Editing a minibinder against a nuclear transport factor 2 family protein

The target is a nuclear transport factor 2 family protein from Cyanophyceae.

Target sequence: MQAEIIDVVNRIGLMADRRDWQACRDVFSDRVETDYTSLNGGQPTSVNADDLINGWKAFFTQTFTTTQHLIGSHVVTITGDRAICLSNFQAHHVYLDTQKGTWTLGGFYEHTLVHTADGWRVNRMKMTWTWEQGTRP

Starting binder sequence: SFFPNFEDMSPFELMELLMKMLEDMEKHDKDGEDKELKEEIRRLLFEFMFGMLSGNKDEAADEVRRFLRRR

This is the structural model for those sequences.
């Protein structure tokens, strides 16, 4: 049960890095609450998962030759058919434009998951950015 | 149709349009004169993607529309 939740969370980064966008999409419920306000302000919001994946696909494939999301230090709390997974992350990006070099950021993720007939699915993501190095996009 | 009604496109459709423009530019890259334009398009994709995740997608889409009007 905890191992399944950790696997689901890890697939977000791993499948995006492998450019397997369908596998990345399959991690999510149809609607996902997101809070990336630590990076660029704004408000927590709700997005369609297809739009989320197509946004990631468009940005990553047009900007970087290589990305690597390392997600670890998982702490899982399960309550009934819901779970929360806290984790550390580091995301390394190598630009297509070699003059820009690289961009690396790190921080924490918080994922909320629901257990469905098809397994665990992420329906909320919060990213708290705590450091970065290199050139931001 | 190429760029006929970008003002009416959804934020997602605008993102796909930018991706398509950038792919076409990369395929036909002639010289460094396109570098600044490509960088502007990549910045717009960054702002759009993270705007989508932080509740700013409509503002990011408006910025894309302003960019397209200048072209």
């Amino acid at each position: 049960m905890q191992a399944e939740i950790i696997d689901v969370v890890n697939r977000i980064g791993l499948m995006a890095d492998r450019r397997d966008w369908q596998a990345c999409r399959d991690v999510f419920s149809d609607r996902v609450e997101t809070d990336y306000t630590s990076l660029n302000g704004g408000q927590p919001t709700s997005v369609n998962a297809d739009d989320l994946i197509n946004g990631w696909k468009a940005f990553f494939t047009q900007t970087f030759t290589t990305t690597q999301h390392l997600i670890g230090s998982h702490v899982v709390t399960i309550t009934g058919d819901r779970a929360i997974c806290l984790s550390n992350f580091q995301a390394h990006h190598v630009y297509l434009d070699t003059q820009k070099g690289t961009w690396t950021l790190g921080g924490f993720y918080e994922h909320t998951l629901v257990h469905t007939a098809d397994g665990w699915r992420v329906n909320r993501m919060k990213m708290t950015w705590t450091w970065e190095q290199g050139t931001r996009p | 149709s190429f760029f006929p009604n970008f003002e009416d496109m959804s934020p997602f459709e605008l993102m796909e349009l930018l991706m398509k423009m950038l792919e076409d530019m990369e395929k036909h890259d002639k010289d460094g004169e396109d570098k600044e334009l490509k960088e502007e398009i990549r910045r717009l994709l960054f702002e759009f993607m993270f705007g989508m995740l932080s509740g700013n997608k409509d503002e990011a889409a408006d910025e894309v529309r302003r960019f397209l009007r200048r072209r």

Every structure and every change in binding described here is predicted, not measured.

Trial 1. L22W/G51A is applied to the starting design, the first template. Binder L22 on helix 1 rests against target Q62, and G51 on helix 2 grazes target N40. For this variant, the predicted strength of binding shrinks, and the edits are dropped. No reliable pose emerges. Both edits add bulk, so crowding is possible, but neither can be singled out.

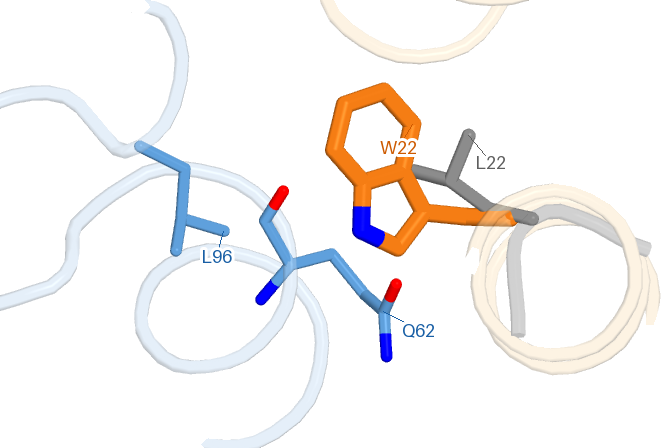
L22W overlaid on the template's pose near target Q62 and L96, with the old side chain gray, the new one orange and target residues blue. Only one of the repeated predictions is pictured each time, with dashes for its possible hydrogen bonds; the text counts only contacts that most of the models share.

Trial 2. L53P changes a helix 2 leucine that lies against target T34, Y36 and L52 and makes backbone hydrogen bonds with T34 and Y36. With L53P applied, modelled binding is reduced, and the template stands. The variant cannot be placed with confidence. Proline lacks an amide hydrogen and restricts the backbone, which probably disrupts this pairing.

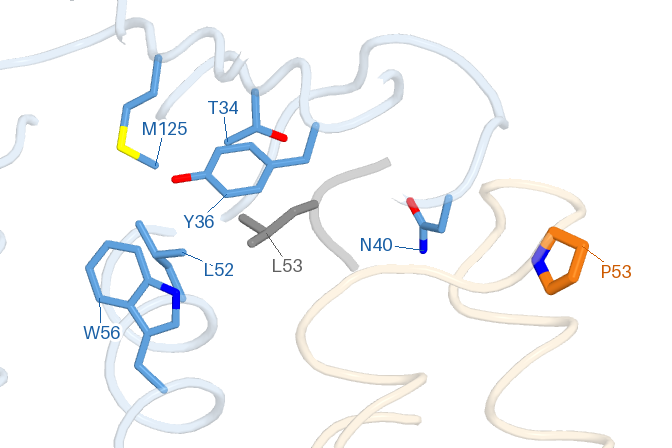
L53P overlaid on the template's pose near target T34, Y36, L52 and W56.

Trial 3. M19Y/M49P/F50Y alters three binder residues: M19 touches target A58 and Q62, M49 touches target G55, W56 and F59, and F50 meets target Y36 and L39, with a backbone hydrogen bond to N40. The variant's predicted affinity sinks below the template's, and the edits are discarded. There is no dependable pose to inspect. Proline within helix 2 is a plausible cause, though either tyrosine could contribute.

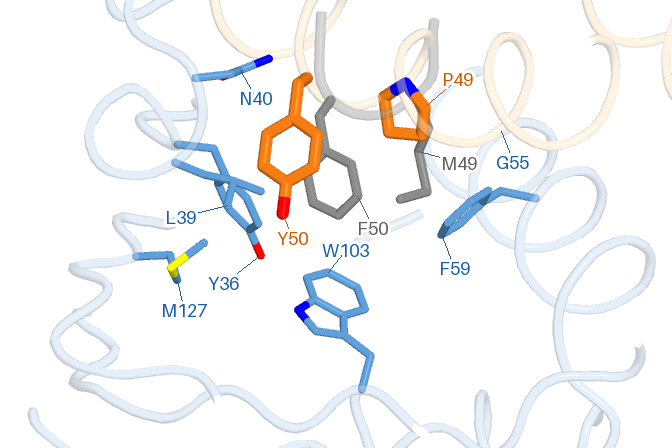
F50Y and M49P overlaid on the template's pose near target Y36, L39, G55 and F59.

Trial 4. N56R lengthens a helix 3 residue that only brushes target N40, G41 and G42. For the N56R variant, the computed strength of binding grows, and it becomes the template. R56 hydrogen-bonds to the backbone of target N40 and lies along G42. Elsewhere, binder K35 gains a hydrogen bond to target Q99, while binder M15 leaves target N54. Arginine's reach probably lets it cover a loop that asparagine could hardly touch.

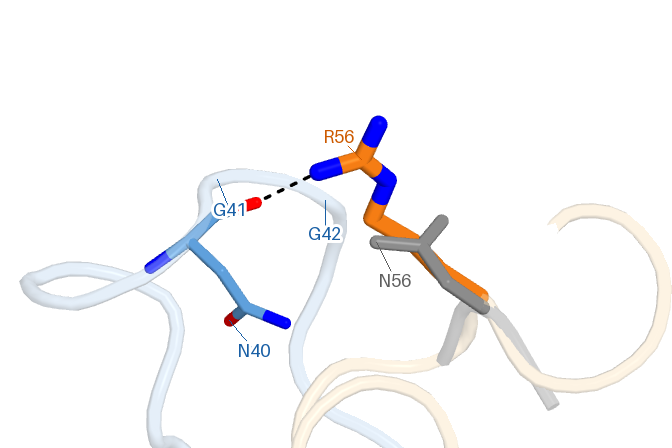
N56R beside target N40, G41 and G42.

Trial 5. In L22Y/E39A/F50T, binder L22 starts against target Q62, binder E39 forms a salt bridge with target K100 near the like-charged D97, and binder F50 contacts target Y36, L39, N40 and F59. With these edits applied, predicted binding is about maintained, and the template stays. Y22 adds a hydrogen bond to the target Q62 backbone, while binder R42 loses its own. A39 has no stable partner, and T50 touches target L39 and hydrogen-bonds to N40. New polar contacts may offset lost aromatic packing.

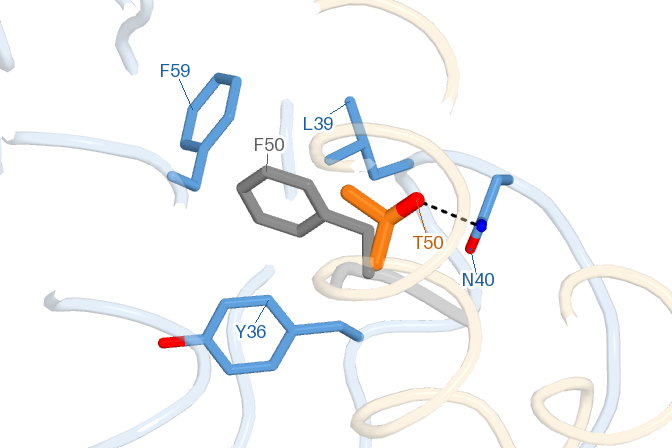
F50T with target Y36, L39, N40 and F59.

Trial 6. F50M alone replaces the ring lying against target Y36, L39 and F59. The variant's expected affinity rises above the template's, and M50 is carried forward. Methionine keeps target Y36, L39 and the backbone hydrogen bond to N40, and trades contact with F59 for packing against N40. Binder M15 also regains target N54. A flexible hydrophobic chain probably follows this surface better than a rigid ring.

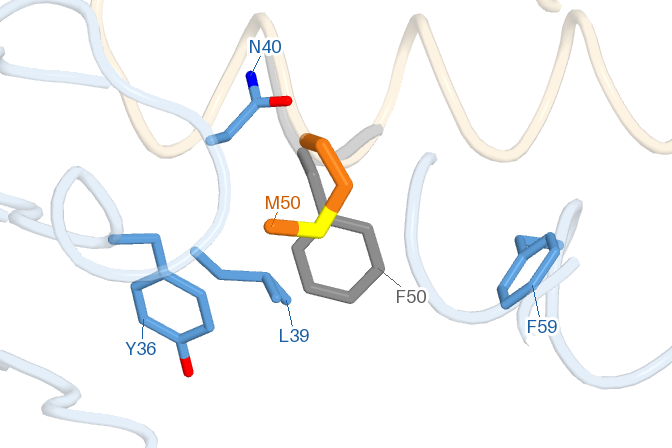
F50M with target Y36, L39, N40 and F59.

Trial 7. E39D/L53Q shortens the binder acid near target D97 and K100 and puts an amide in place of the leucine against target T34, Y36 and L52. For this variant, the modelled strength of binding persists, and neither edit is adopted. D39 loses the salt bridge but remains near target D97. Q53 keeps both backbone hydrogen bonds, still touches target Y36 and L52, and hydrogen-bonds to W56. Binder M49 gains target F60, while binder K35 loses target Q99. Backbone pairing may matter more at position 53 than a purely hydrophobic side chain.

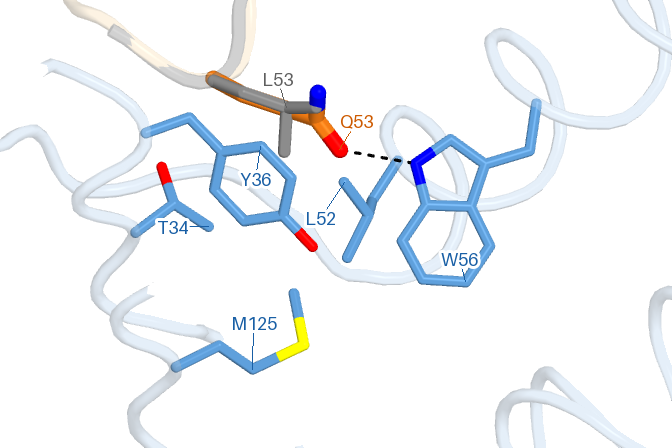
L53Q among target T34, Y36, L52 and W56.

Trial 8. E26R/E47T replaces two binder acids: E26 on helix 1 has no lasting target contact, and E47 on helix 2 skims target N40. With both applied, computed binding is enhanced, and the pair joins the template. Neither new residue holds a steady contact, and binder F12 merely moves from target D51 to N54. The contacts do not explain the gain, though a less negative binder might suit the target's acidic residues.

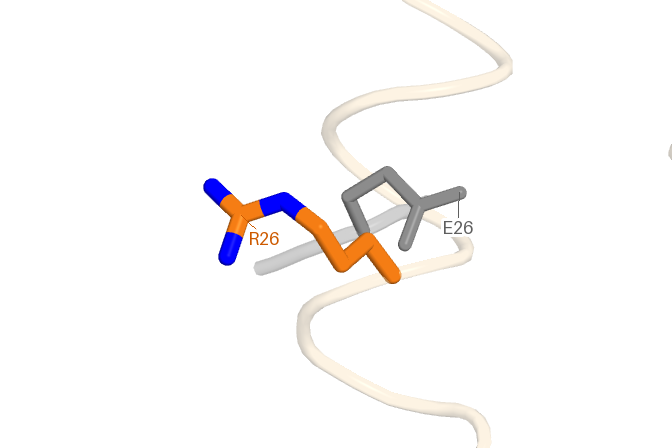
E26R, with no target residue close enough to be drawn.

Trial 9. R42A/L53M/R56N edits three binder residues involved in hydrogen bonds: R42 to the target Q62 backbone, L53 to target T34 and Y36, and R56 to the target N40 backbone. The variant's predicted affinity falls below the template's, so it is set aside. A42 only grazes target F59, and N56 has no stable contact. M53 touches target Y36, L52 and W56 but loses the backbone pairing with Y36, and binder E39 loses its salt bridge. Reversing trial 4 likely costs something, but the other losses may too.

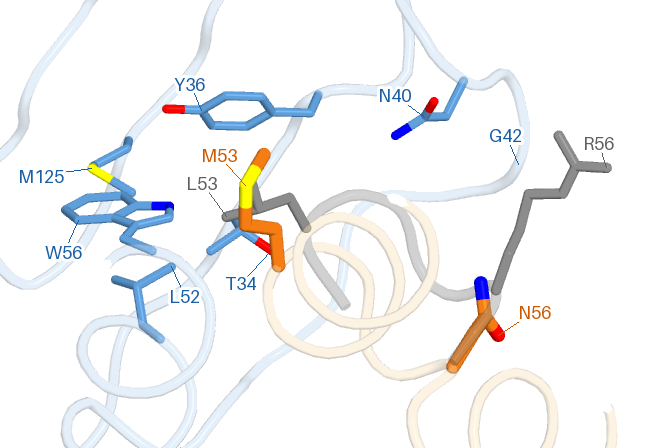
L53M and R56N with target T34, Y36, N40, G42, L52 and W56.

Trial 10. M19S/R56L changes binder M19, which rests on target A58, and binder R56, which engages target N40 and G42. For this variant, the expected strength of binding holds roughly steady, and the template is unchanged. S19 scarcely reaches target A58 and Q62, L56 keeps target G42 without the N40 hydrogen bond, and binder F12 regains target D51. Covering G42, which both leucine and arginine do, may be the useful feature at position 56.

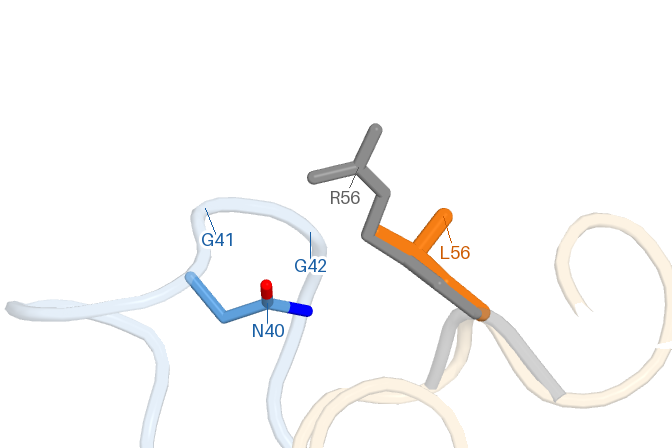
R56L beside target N40, G41 and G42.

Trial 11. M19L/R43K/F46I edits binder M19, against target A58, binder R43, at the edge of target P137, and binder F46, which sits among target F59, W103, R136 and P137. With these applied, predicted binding is greatly reduced, and the edits are dropped. No trustworthy pose results. Shorter, beta-branched isoleucine probably cannot fill the space of the F46 ring, although the trial does not isolate that edit.

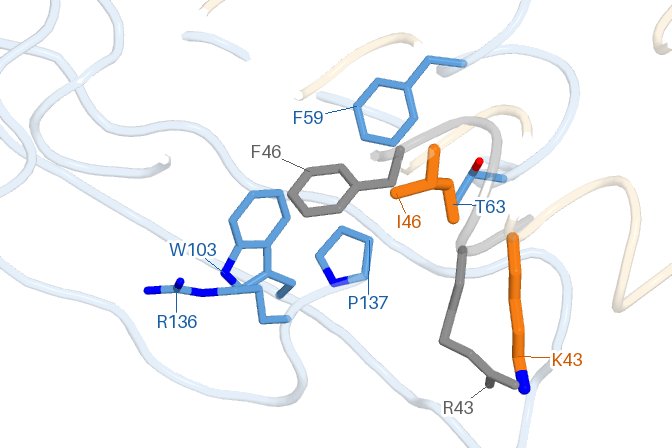
F46I and R43K with target F59, W103, R136 and P137.

Trial 12. G51D gives an acidic side chain to the helix 2 glycine that lightly touches target N40. The variant's computed affinity sinks far below the template's, and glycine stays. Binder D51 does hydrogen-bond to target N40, so the contacts alone do not explain the loss. There may be too little room or water here for a carboxylate. Tight space would also fit trial 1, which includes G51A.

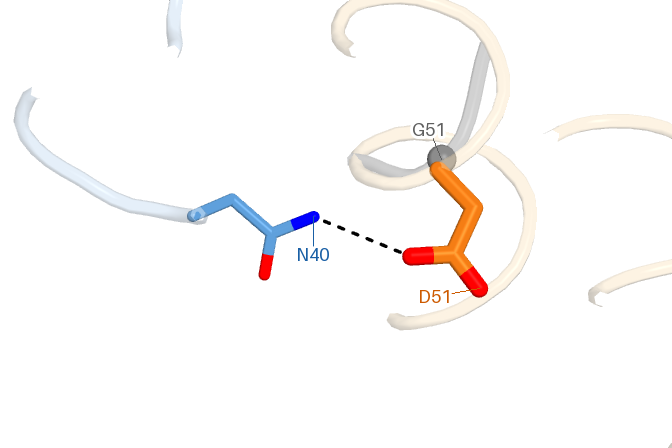
G51D next to target N40.

Trial 13. F12L/M49R changes binder F12 on helix 1, against target N54, and binder M49 on helix 2, against target W56 and F59. For this variant, the predicted strength of binding shrinks sharply, and the template stands. The pose shifts: R49 lies against target F59 and P137 near the like-charged K100, and L12 just reaches target Q62. Binder F46, M50 and M52 find new partners, while binder M15 and M19 leave target A58. The aromatic patch probably cannot accommodate a charge, though F12L is present too.

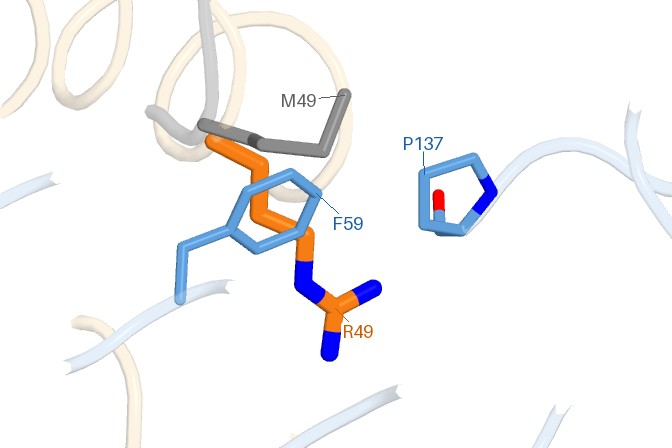
M49R with target F59 and P137, the old binder overlaid on the new pose.

Trial 14. M15L/M19A/E39N replaces binder M15, against target N54, G55 and A58, binder M19, against target A58, and binder E39, near target D97 and K100. With these applied, modelled binding is enhanced, and all three enter the template. L15 keeps target A58, A19 makes only glancing contacts, and N39 gives up the salt bridge but hydrogen-bonds to target D97. Binder R26 now bonds to the target T61 backbone, binder K35 meets target D97, and binder F12 moves back to target D51. Relief of charge repulsion and a resettled helix 1 may both help.

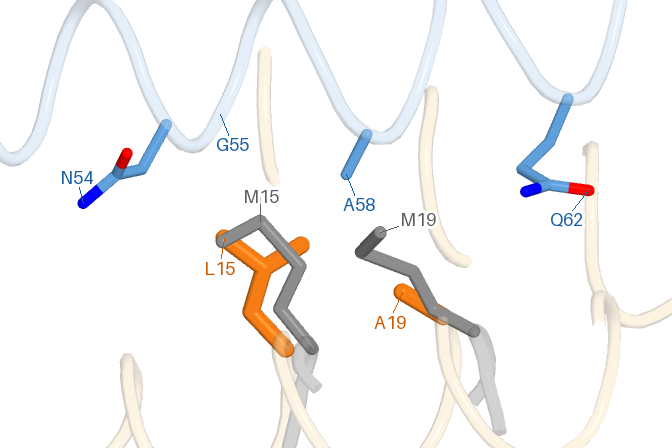
M15L and M19A with target N54, G55, A58 and Q62.

Trial 15. F12L, now alone, replaces the binder ring resting on target D51. The variant's expected affinity stays about level with the template's, and F12 is retained. Leucine makes the same contact, so an aromatic ring seems unnecessary here. This points to M49R as the likelier cause of the loss in trial 13.

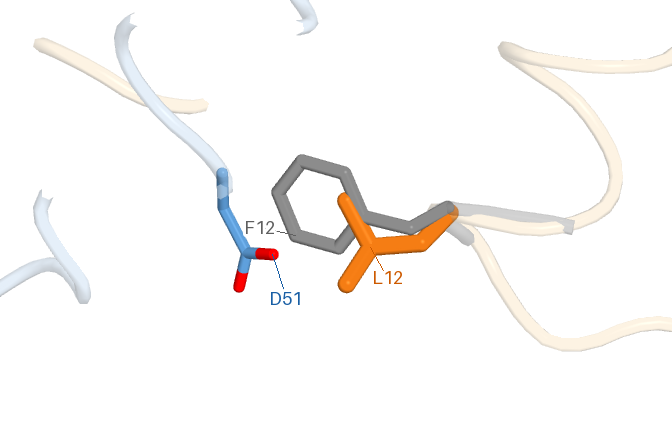
F12L beside target D51.

Trial 16. R71Q neutralizes the binder's last side chain, which has no persistent target contact. For the R71Q variant, the computed strength of binding is essentially unchanged, and the edit is not kept. Q71 also finds no partner, so this end probably lies too far from the interface to matter.

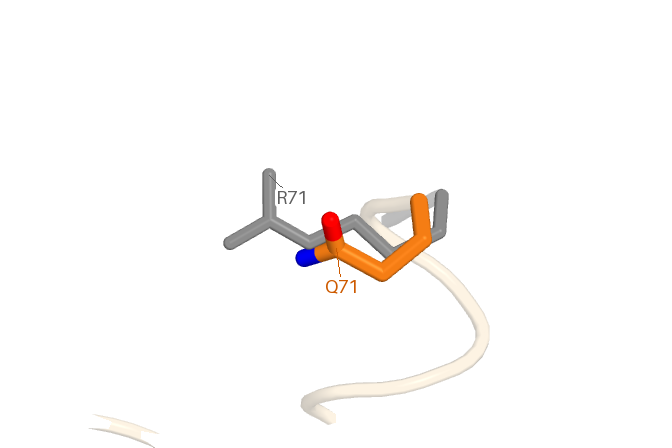
R71Q, with no target residue near enough to be shown.

Trial 17. A19L/L22Q changes helix 1 neighbors: A19 skims target A58 and Q62, and L22 leans on target Q62. With both applied, predicted binding is strongly reduced, and the template stays. L19 takes up contact with target Q62, while Q22 only brushes target K100. Binder L15 loses target A58, and binder R26 loses its hydrogen bonds to target T61 and Q62. A branched residue at 19, a polar one at 22, or both may displace helix 1.

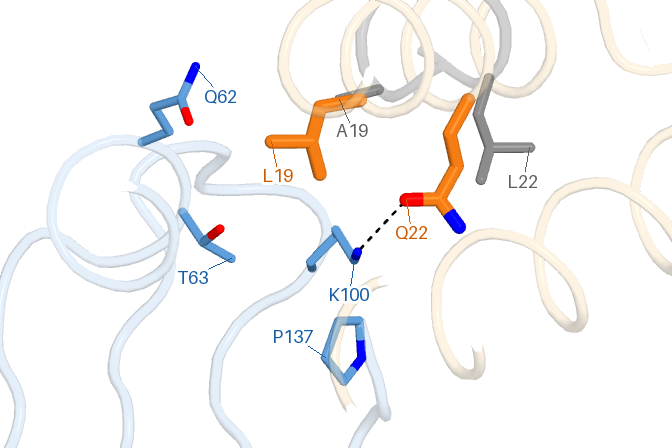
A19L and L22Q with target Q62, T63, K100 and P137, the old binder overlaid on the new pose.

Trial 18. L22E puts an acid in place of the binder leucine against target Q62. The variant's modelled affinity drops below the template's, and leucine remains. E22 still touches target Q62, but binder R26 loses its hydrogen bond to the target T61 backbone. The carboxylate may be costly to bury, or may draw R26, one helical turn away, off the target.

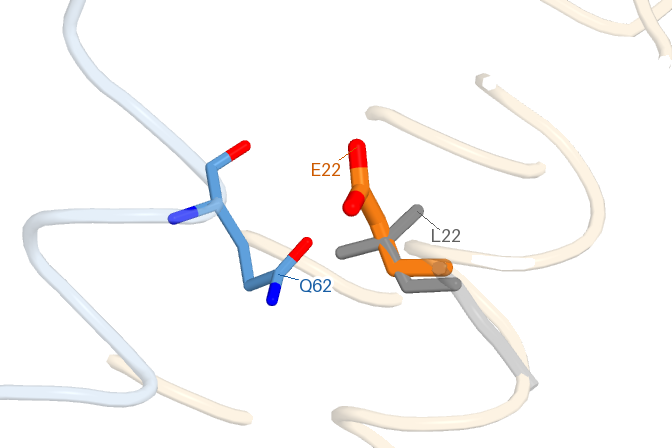
L22E beside target Q62.

The best design is the template from trial 14, which carries M15L/M19A/E26R/E39N/E47T/F50M/N56R and is predicted to bind far better than the start.

Final binder sequence: SFFPNFEDMSPFELLELLAKMLEDMRKHDKDGEDKELKNEIRRLLFTFMMGMLSGRKDEAADEVRRFLRRR

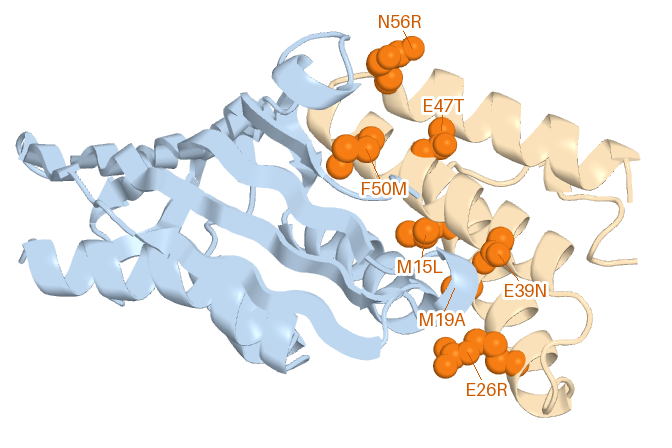
The final complex, with the target pale blue, the binder pale orange and side chains that differ from the start as orange spheres.

The predictions favor a hydrophobic face on binder helix 2: an aromatic F46 against target F59, W103, R136 and P137, an uncharged M49 against target W56, F59 and F60, a flexible M50 against target Y36 and L39, and M52 against target V47 and L52. They favor glycine at binder position 51 and intact backbone pairing from binder residues 53 to 55 to target Y36 and Q43. Leucine or glutamine appears to serve at 53, and position 56 seems to need enough reach to cover target G42.

Around that core, the best predicted design has leucines at binder positions 15 and 22, a small residue at 19, arginines at 26 and 42 reaching the backbone of target T61 and Q62, and a neutral hydrogen-bonding residue at 39 beside target D97. The predictions disfavor proline at binder position 53 and acids at 22 and 51. On the less direct evidence of combined edits, they also disfavor arginine or proline at 49, isoleucine at 46 and leucine at 19.